A β-sheet face rich in arginine and lysine poses a mixed chemical problem, because a binder has to accommodate long, positively charged side chains while also covering the methionine, alanine, valine and leucine among them. The site considered here was such a face, on a DUF167 domain-containing protein from unclassified Candidatus Aminicenantes, and the binder was a nanobody (VHH).

Target sequence: MARMLAVKAQPRSKSPGVEELGPDRFRVRVRAAPEKGKANAEIAERLAAHLGVSPSRLSLVRGAASSRKLFRLET

Starting nanobody: QVQLQESGGGLVQAGGSLRLSCAASGSSIRDYIMDWDRQAPGKQRELVATILEDGRTYYADSVKGRFTISRDNAKNTVYLQMNSLKPEDTAVYYCNALYFPDDEPFERYWGQGTQVTVSS

Backbone model:
């Protein structure tokens, strides 16, 4: 079963974490800078950990260069 | 400020087809991600199909190859073509729209649902 997860990314954070903003809506704070996909990789790892799933179950489907990202979760 | 109205549901025999429509008003859906979800009695709502603003589509495994989502931005309408229907597809089908391109909070709008009943 799939879910679409809307993510507001916050890179360069001193206080990394995942905050639920509503059903399937998250703010994800990461240490990584936004450049060269580093923030996207950390976002996926932290979001997967928060949801209790493997990162391989998440794919970034929109917003690779944007603070607004859409991930597809396969469960 | 989008209002969504689904139509096209009904009773159909297994193996049949239906085409659902989701007519939008209030704003253009051009920049929206559009989903079809369904909910059967006693079950949680599940995502069936998604179409992005750029036309890319995604499907639940249970409907791949049988269902097709499409959009017509000129008519402000999203469709779900359902072929090879099975009794397991019986559910209320909901259209929803996700507004995503602004710096503002995410906005999601739901239709009221349309019943699909597949008899064996």
């Amino acid at each position: 079963m799939a879910r679409m997860l809307a993510v507001k990314a916050q890179p360069r954070s001193k206080s990394p974490g995942v905050e639920e903003l509503g059903p399937d809506r998250f703010r994800v704070r990461v240490r990584a800078a936004p450049e060269k996909g580093k923030a996207n990789a950390e976002i996926a790892e932290r979001l997967a950990a928060h949801l209790g799933v493997s990162p391989s179950r998440l794919s970034l489907v929109r917003g690779a260069a944007s603070s607004r990202k859409l991930f597809r979760l396969e469960t | 400020q989008v209002q969504l109205q689904e139509s096209g549901g009904g009773l159909v025999q297994a193996g049949g087809s239906l085409r659902l429509s989701c007519a939008a008003s209030g704003s253009s859906i051009r920049d929206y991600i559009m989903d079809w979800d369904r909910q059967a009695p006693g079950k949680q709502r599940e995502l069936v199909a998604t179409i992005l603003e750029d036309g890319r589509t995604y499907y639940a495994d249970s409907v791949k190859g049988r269902f097709t989502i499409s959009r017509d931005n000129a008519k402000n309408t999203v469709y779900l073509q359902m072929n090879s229907l099975k009794p397991e597809d019986t559910a209320v089908y909901y259209c929803n729209a996700l507004y995503f391109p602004d710096d503002e909070p995410f906005e999601r709008y739901w239709g009221q649902g349309t019943q699909v009943t597949v008899s064996s």

All structures and binding effects were predicted by a model, and experiments might show something different. Residues were numbered sequentially along each chain, with no antibody numbering scheme. In each round, one or more swaps were made in the best design so far, always on the nanobody.

Round 1 changed Arg56 to Ile in CDR2. The starting design could not be placed reliably on the target, so the arginine had no assignable contacts. The swap was disfavored by the calculation and dropped. The variant's placement was also uncertain, leaving no structural explanation.

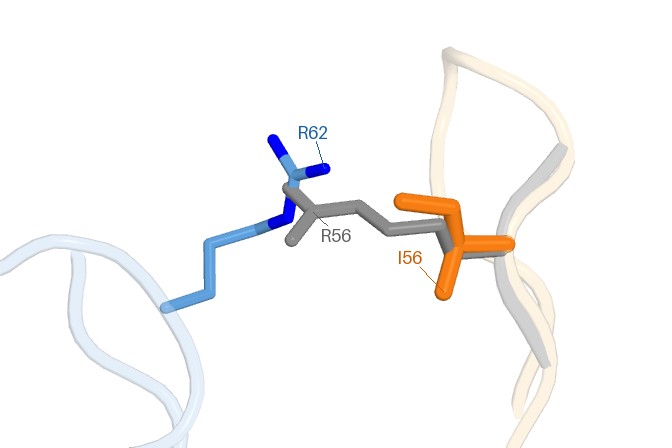
Arg56 to Ile near target Arg62, with the old side chain in gray, the new one in orange and the target in blue. The close-ups each come from a single predicted structure, whose polar contacts are dashed; a bond that most other predictions lack is treated as absent in the text.

Round 2 changed Pro101 to Ser in CDR3, again with no defined contacts to start from. Predicted affinity rose sharply, and this became the best design so far. The nanobody now adopted a defined pose, with a backbone hydrogen bond between Ser101 and target Arg68. Proline restricts the main chain and lacks an amide hydrogen, so its removal may have let the loop settle against the sheet.

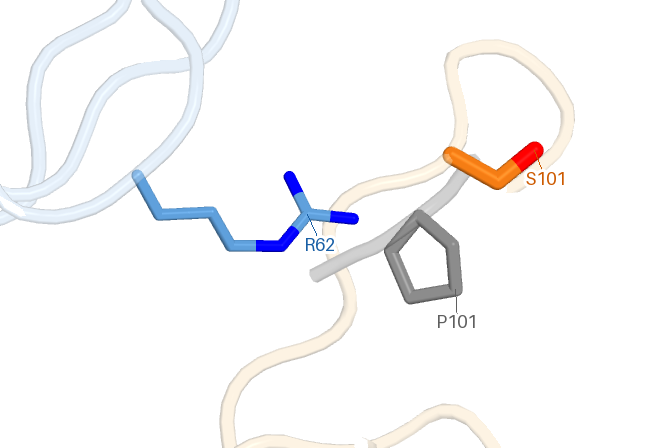
Pro101 to Ser, shown with target Arg62.

Round 3 combined Ile33 to Val in CDR1 with Phe100 to Gly in CDR3. Ile33 had rested on target Leu70, and Phe100 had spread across target Arg62, Arg68, Lys69 and Leu70. The calculation favored the pair, and both were kept. Val33 still reached Leu70, whereas Gly100 only grazed the arginines, and nanobody Arg45 lost its salt bridge to target Asp24. These thinner contacts did not explain the gain, and neither swap could be credited alone.

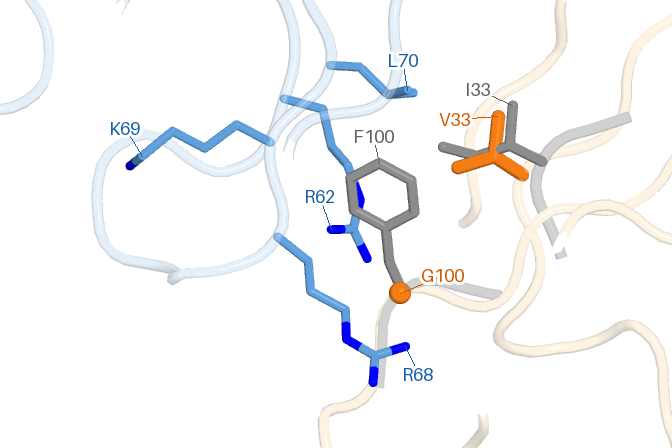
Phe100 to Gly and Ile33 to Val, with target Arg62, Arg68, Lys69 and Leu70.

Round 4 changed Gly100 to Asp, Ser101 to Gln and Pro105 to Tyr. Gly100 had lightly touched target Arg62 and Arg68, while Ser101 and Pro105 had backbone hydrogen bonds to Arg68. Predicted affinity fell, and the set was discarded. Asp100 formed a salt bridge with target Arg62 and backbone hydrogen bonds to Lys8 and Arg68, but Gln101 only brushed the target and Tyr105 made no lasting contact. Among other shifts, nanobody Tyr58 left target Arg72. Such losses may have outweighed the new charge pair.

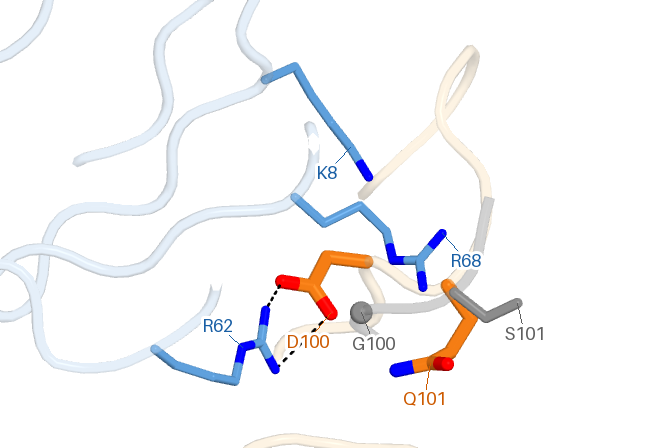
Gly100 to Asp and Ser101 to Gln, with target Lys8, Arg62 and Arg68.

Round 5 changed Phe106 to Leu in CDR3. The phenylalanine had lain against target Ala6, Val7, Lys8, Leu21, Arg25 and Arg68, with a backbone hydrogen bond to Arg25. The calculation disfavored the swap, so Phe106 stayed. Leucine kept the hydrogen bond but no longer packed against Leu21 or Arg25, and nanobody Asp102 lost its salt bridge to target Arg68. The shorter, branched side chain possibly fitted this patch less well.

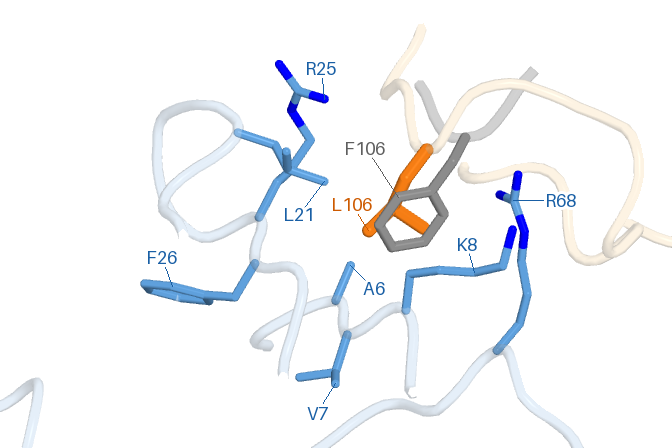
Phe106 to Leu among target Ala6, Val7, Lys8, Leu21, Arg25 and Arg68.

Round 6 paired Arg30 to Ser in CDR1 with Phe106 to Leu. Arg30 had no persistent partner, and Phe106 occupied the patch just described. Predicted affinity fell, and neither swap was kept. Ser30 also stayed clear of the target, Leu106 repeated its earlier losses, and nanobody Tyr99 lost a backbone hydrogen bond to target Arg68. Given round 5, leucine was the likelier cause.

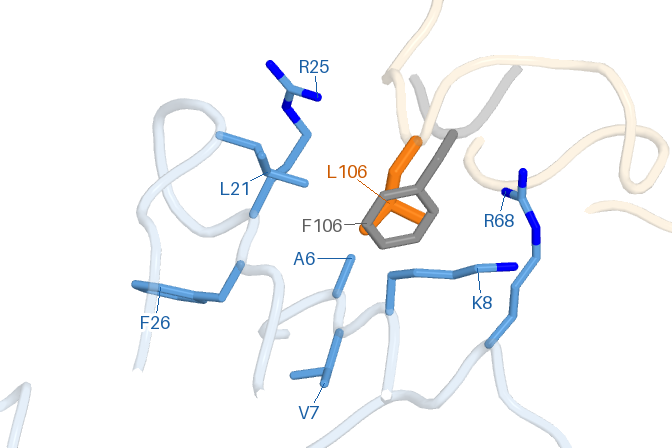
Phe106 to Leu, shown with target Ala6 through Lys8, Leu21, Arg25, Phe26 and Arg68.

Round 7 changed Arg56 to Lys, Tyr99 to Val and Ser101 to Phe. Arg56 had hydrogen bonded to the backbone of target Val61, and the other two had backbone hydrogen bonds to target Arg68. The combination was disfavored by the calculation and set aside. Phe101 lay against target Arg62, Arg68 and Lys69, but Lys56 and Val99 found no stable partners, and nanobody Asp102 and Pro105 lost their bonds to the target. The added packing apparently did not repay the polar losses.

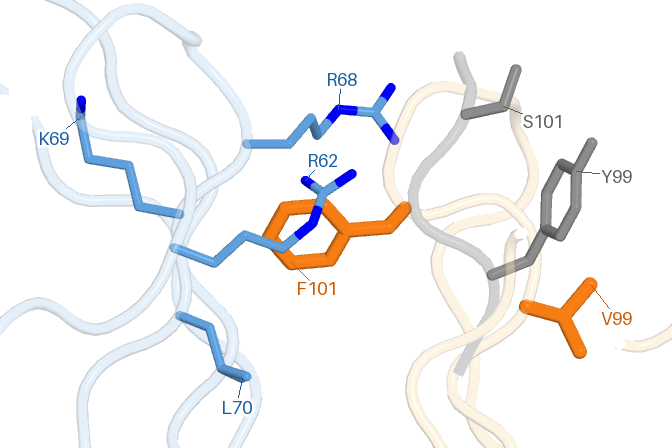
Ser101 to Phe and Tyr99 to Val, with target Arg62, Arg68, Lys69 and Leu70.

Round 8 changed Arg30 to Ser, Tyr99 to Gly and Gly100 to Met. Arg30 had lacked a steady contact, Tyr99 had its backbone bond to target Arg68, and Gly100 had skimmed target Arg62 and Arg68. Predicted affinity rose, and all three swaps entered the best design so far. Gly99 preserved the backbone bond and Met100 packed along target Arg62, Arg68 and Lys69, although nanobody Leu47 left target Ala2. Flexible methionine plausibly suited the hydrocarbon stems of these basic residues, but its contribution was not isolated.

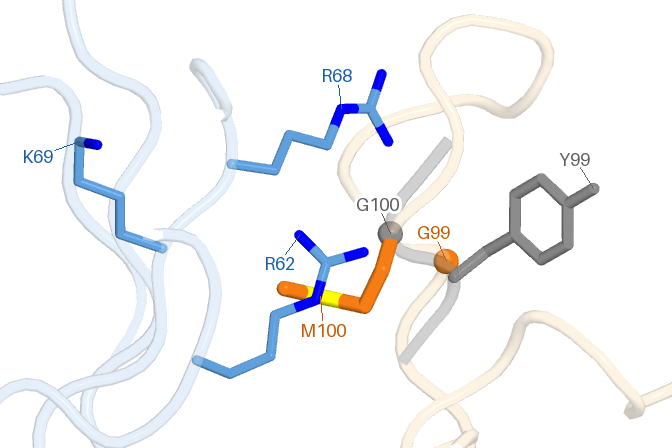
Gly100 to Met and Tyr99 to Gly, with target Arg62, Arg68 and Lys69.

Round 9 changed Pro105 to Ile and Arg108 to Tyr in CDR3. Pro105 had a backbone hydrogen bond to target Arg68, and Arg108 had bonded to the main chain of target Met4. Predicted affinity fell steeply, and the pair was rejected. The variant had no dependable pose. Either proline's hold on the loop shape or arginine's hydrogen bond could have mattered.

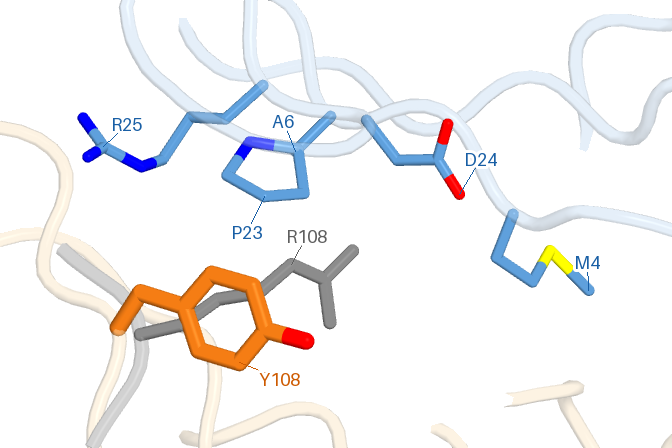
Arg108 to Tyr, with target Met4, Ala6, Pro23, Asp24 and Arg25.

Round 10 combined Glu53 to Asp in CDR2 with Met100 to Phe. Glu53 had formed a salt bridge with target Arg62, and Met100 had covered target Arg62, Arg68 and Lys69. Predicted affinity was about level, so the design stayed as it was. Asp53 kept the bridge and Phe100 additionally reached target Leu70, while nanobody Leu52 and Gly99 lost their contacts with Arg62 and Arg68, respectively. Gains and losses may have canceled.

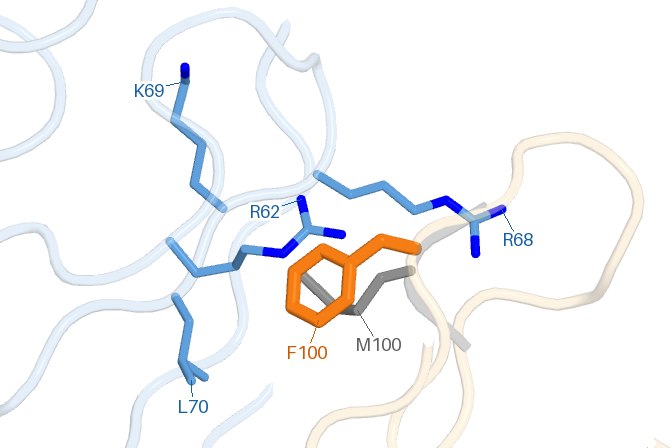
Met100 to Phe beside target Arg62, Arg68, Lys69 and Leu70.

Round 11 changed Phe106 to Met, replacing the ring that lay on target Ala6, Val7, Lys8, Leu21, Arg25 and Arg68. The swap was favored by the calculation and carried forward. Met106 packed against Ala6, Val7, Lys8 and Arg68 and kept the backbone bond to Arg25, while nanobody Gly99 and Pro105 lost their bonds to Arg68. The disfavored leucine had touched the same residues, so these contacts did not explain the difference. An unbranched chain may have adapted more closely to the surface than either leucine or a rigid ring.

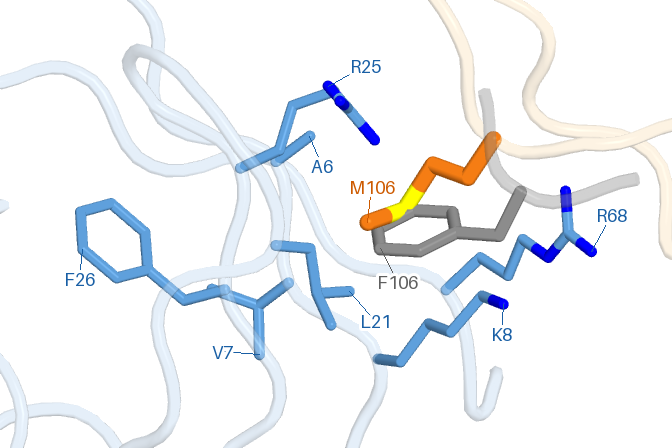
Phe106 to Met among target Ala6, Val7, Lys8, Leu21, Arg25 and Arg68.

Round 12 changed Tyr58 to Arg in CDR2, where the tyrosine had rested on target Met4, Val61 and Arg72. The calculation strongly disfavored the swap, and Tyr58 was retained. Arg58 still touched Met4 and Val61 but brought its positive charge close to Arg72, and nanobody Leu47 lost contact with target Arg3. Repulsion, together with loss of the aromatic face, was the likely cost.

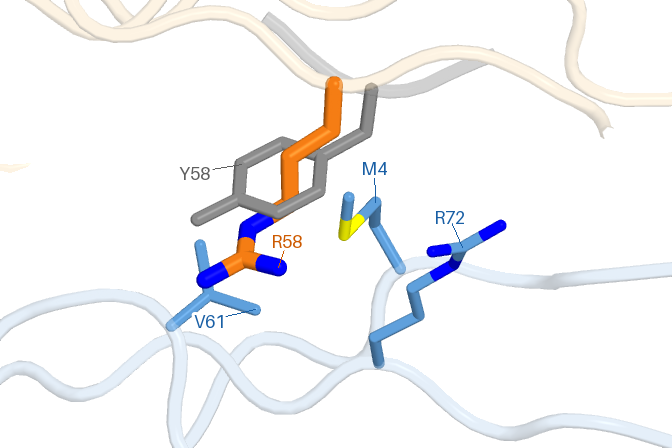
Tyr58 to Arg, with target Met4, Val61 and Arg72.

Round 13 changed the neighboring Tyr59 to Asn. Tyr59 had made a backbone hydrogen bond to target Arg72. Predicted affinity scarcely moved, and the swap was not adopted. Asn59 made the same bond, and nanobody Gly99 regained its bond to target Arg68. A contact made through the main chain probably depended little on the side chain.

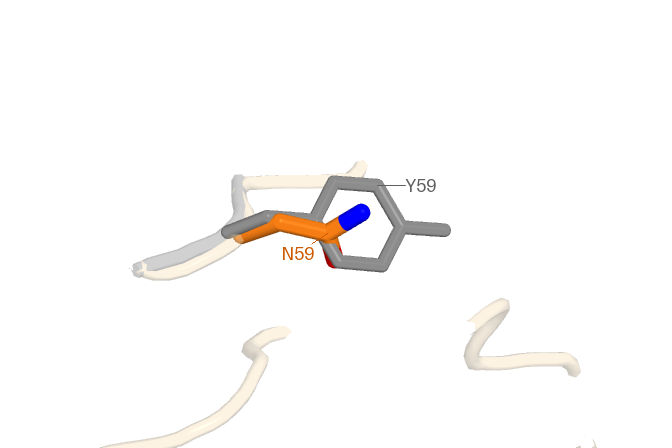
Tyr59 to Asn in the nanobody.

Round 14 paired Leu52 to Trp in CDR2 with Ser101 to Thr. Leu52 had leaned on target Arg62, and Ser101 had its backbone bond to target Arg68. Predicted affinity fell by a wide margin, and both swaps were dropped. No reliable complex emerged. The indole may have been too bulky beside Arg62, or the β-branched threonine may have strained CDR3, but the two effects could not be separated.

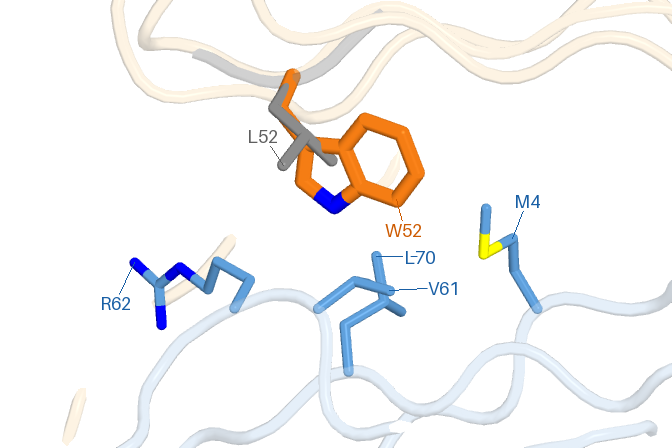
Leu52 to Trp, with target Met4, Val61, Arg62 and Leu70.

Round 15 changed Thr50 to Ile and Tyr58 to Phe in CDR2, and Glu107 to Gly in CDR3. Thr50 had touched target Met4, Tyr58 had covered target Met4, Val61 and Arg72, and Glu107 had formed a salt bridge with target Arg25. The set was heavily disfavored by the calculation and discarded. The pose became too uncertain to assign contacts. Removing an acid from a basic site was one plausible cause, although both lost hydroxyl groups remained candidates.

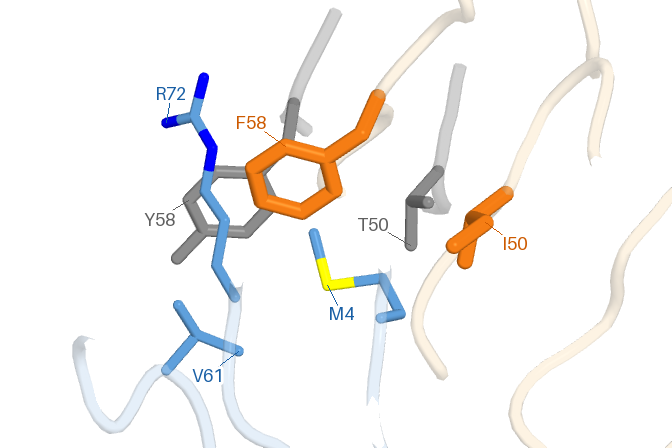
Tyr58 to Phe and Thr50 to Ile, with target Met4, Val61 and Arg72.

Round 16 changed Tyr59 to Trp and Met106 to Gln. Tyr59 had its backbone bond to target Arg72, and Met106 had lain on target Ala6, Val7, Lys8 and Arg68. Predicted affinity fell sharply, and neither swap was kept. Both positions held their backbone bonds, but Gln106 no longer packed against Val7 or Lys8, and nanobody Met100 left target Lys69. A polar amide probably suited this patch poorly, though an effect of tryptophan was not excluded.

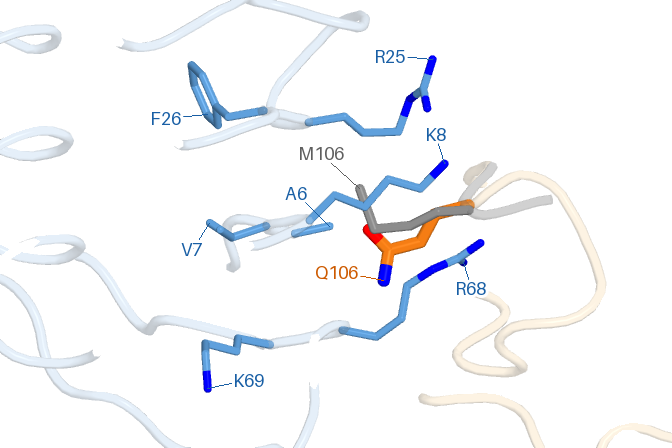
Met106 to Gln, with target Ala6, Val7, Lys8, Arg25, Arg68 and Lys69.

Round 17 changed Asp102 to Ala in CDR3, where the acid had formed a salt bridge with target Arg68. The calculation was essentially indifferent, and Asp102 remained. Ala102 made only glancing contact with Arg68. The bridge seemed to add little on balance, as can happen when water competes for both charges.

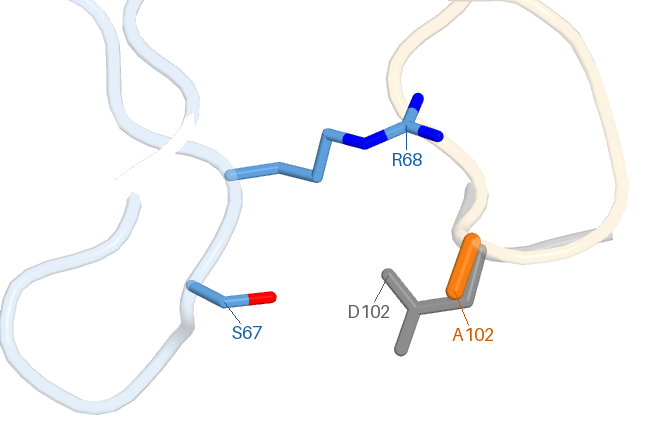
Asp102 to Ala beside target Ser67 and Arg68.

Round 18 changed Glu104 to Tyr in CDR3. The glutamate had engaged target Arg68 through a backbone hydrogen bond. Predicted affinity was little changed, and the swap was not taken up. Tyr104 preserved the bond, and nanobody Gly99 and Met100 gained backbone bonds to target Arg68 and Arg62, respectively, without evident benefit. This position, too, appeared to act mainly through its main chain.

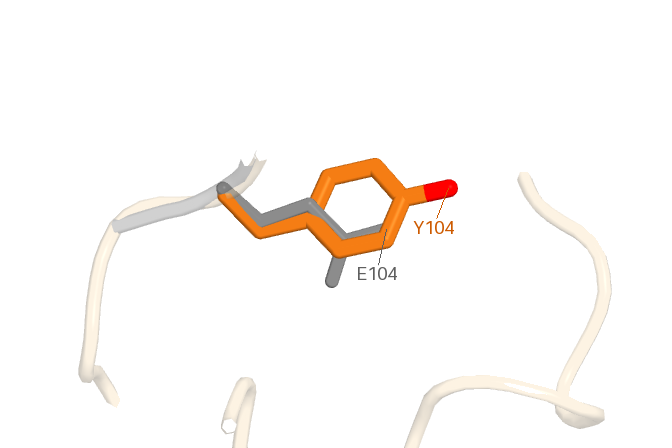
Glu104 to Tyr in the nanobody.

Round 19 combined Leu52 to Ile with Ser101 to Gln. Leu52 had packed against target Arg62, and Ser101 had its backbone bond to target Arg68. Predicted affinity held roughly steady, leaving the best design so far in place. Both new residues reproduced those contacts, while nanobody Met100 added a backbone bond to Arg62 and reached target Leu70. Similar bulk at position 52 and an intact backbone bond at 101 probably accounted for the tolerance.

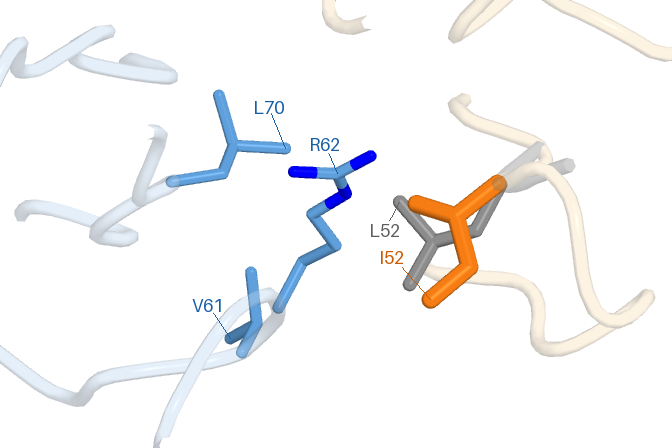
Leu52 to Ile, with target Val61, Arg62 and Leu70.

The best design overall came from round 11. It differed from the start by Arg30 to Ser, Ile33 to Val, Tyr99 to Gly, Phe100 to Met, Pro101 to Ser and Phe106 to Met. Its predicted affinity was far above that of the starting nanobody, and its interface was modeled with confidence.

Final nanobody: QVQLQESGGGLVQAGGSLRLSCAASGSSISDYVMDWDRQAPGKQRELVATILEDGRTYYADSVKGRFTISRDNAKNTVYLQMNSLKPEDTAVYYCNALGMSDDEPMERYWGQGTQVTVSS

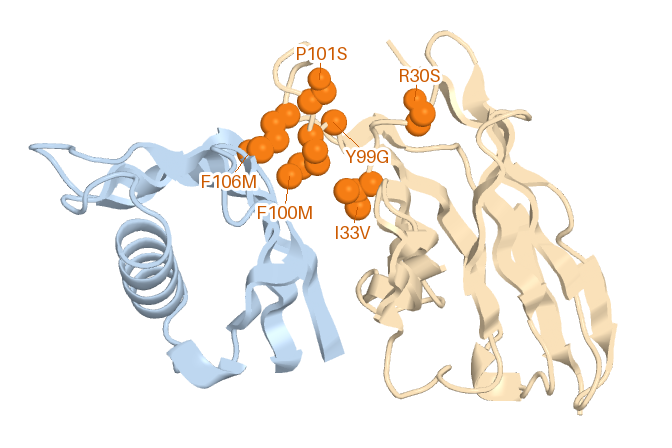
The whole final complex, with the target in pale blue, the nanobody in pale orange and the side chains that differ from the start as orange spheres.

Taken together, the predictions favored an interface carried by CDR3 and CDR2. The clearest single gains came from serine in place of proline at nanobody position 101, with a backbone bond to target Arg68, and from flexible, nonpolar methionine at 106, over target Ala6, Val7 and Lys8. Tyrosine was much preferred to arginine at 58, against target Met4, Val61 and Arg72. With less direct support, the predictions suited a nonpolar side chain at 100 along the target's basic residues, a medium aliphatic one at 52, and acids at 53 and 107 facing target Arg62 and Arg25. Positions 59, 102 and 104 each tolerated a very different side chain.

The calculations argued against proline at 101, leucine at 106 and a positive charge beside target Arg72. Glutamine at 106, tryptophan at 52 and the replacement of Pro105, Glu107 or Arg108 all appeared in strongly disfavored combinations, so they also merited caution, although none was tested alone.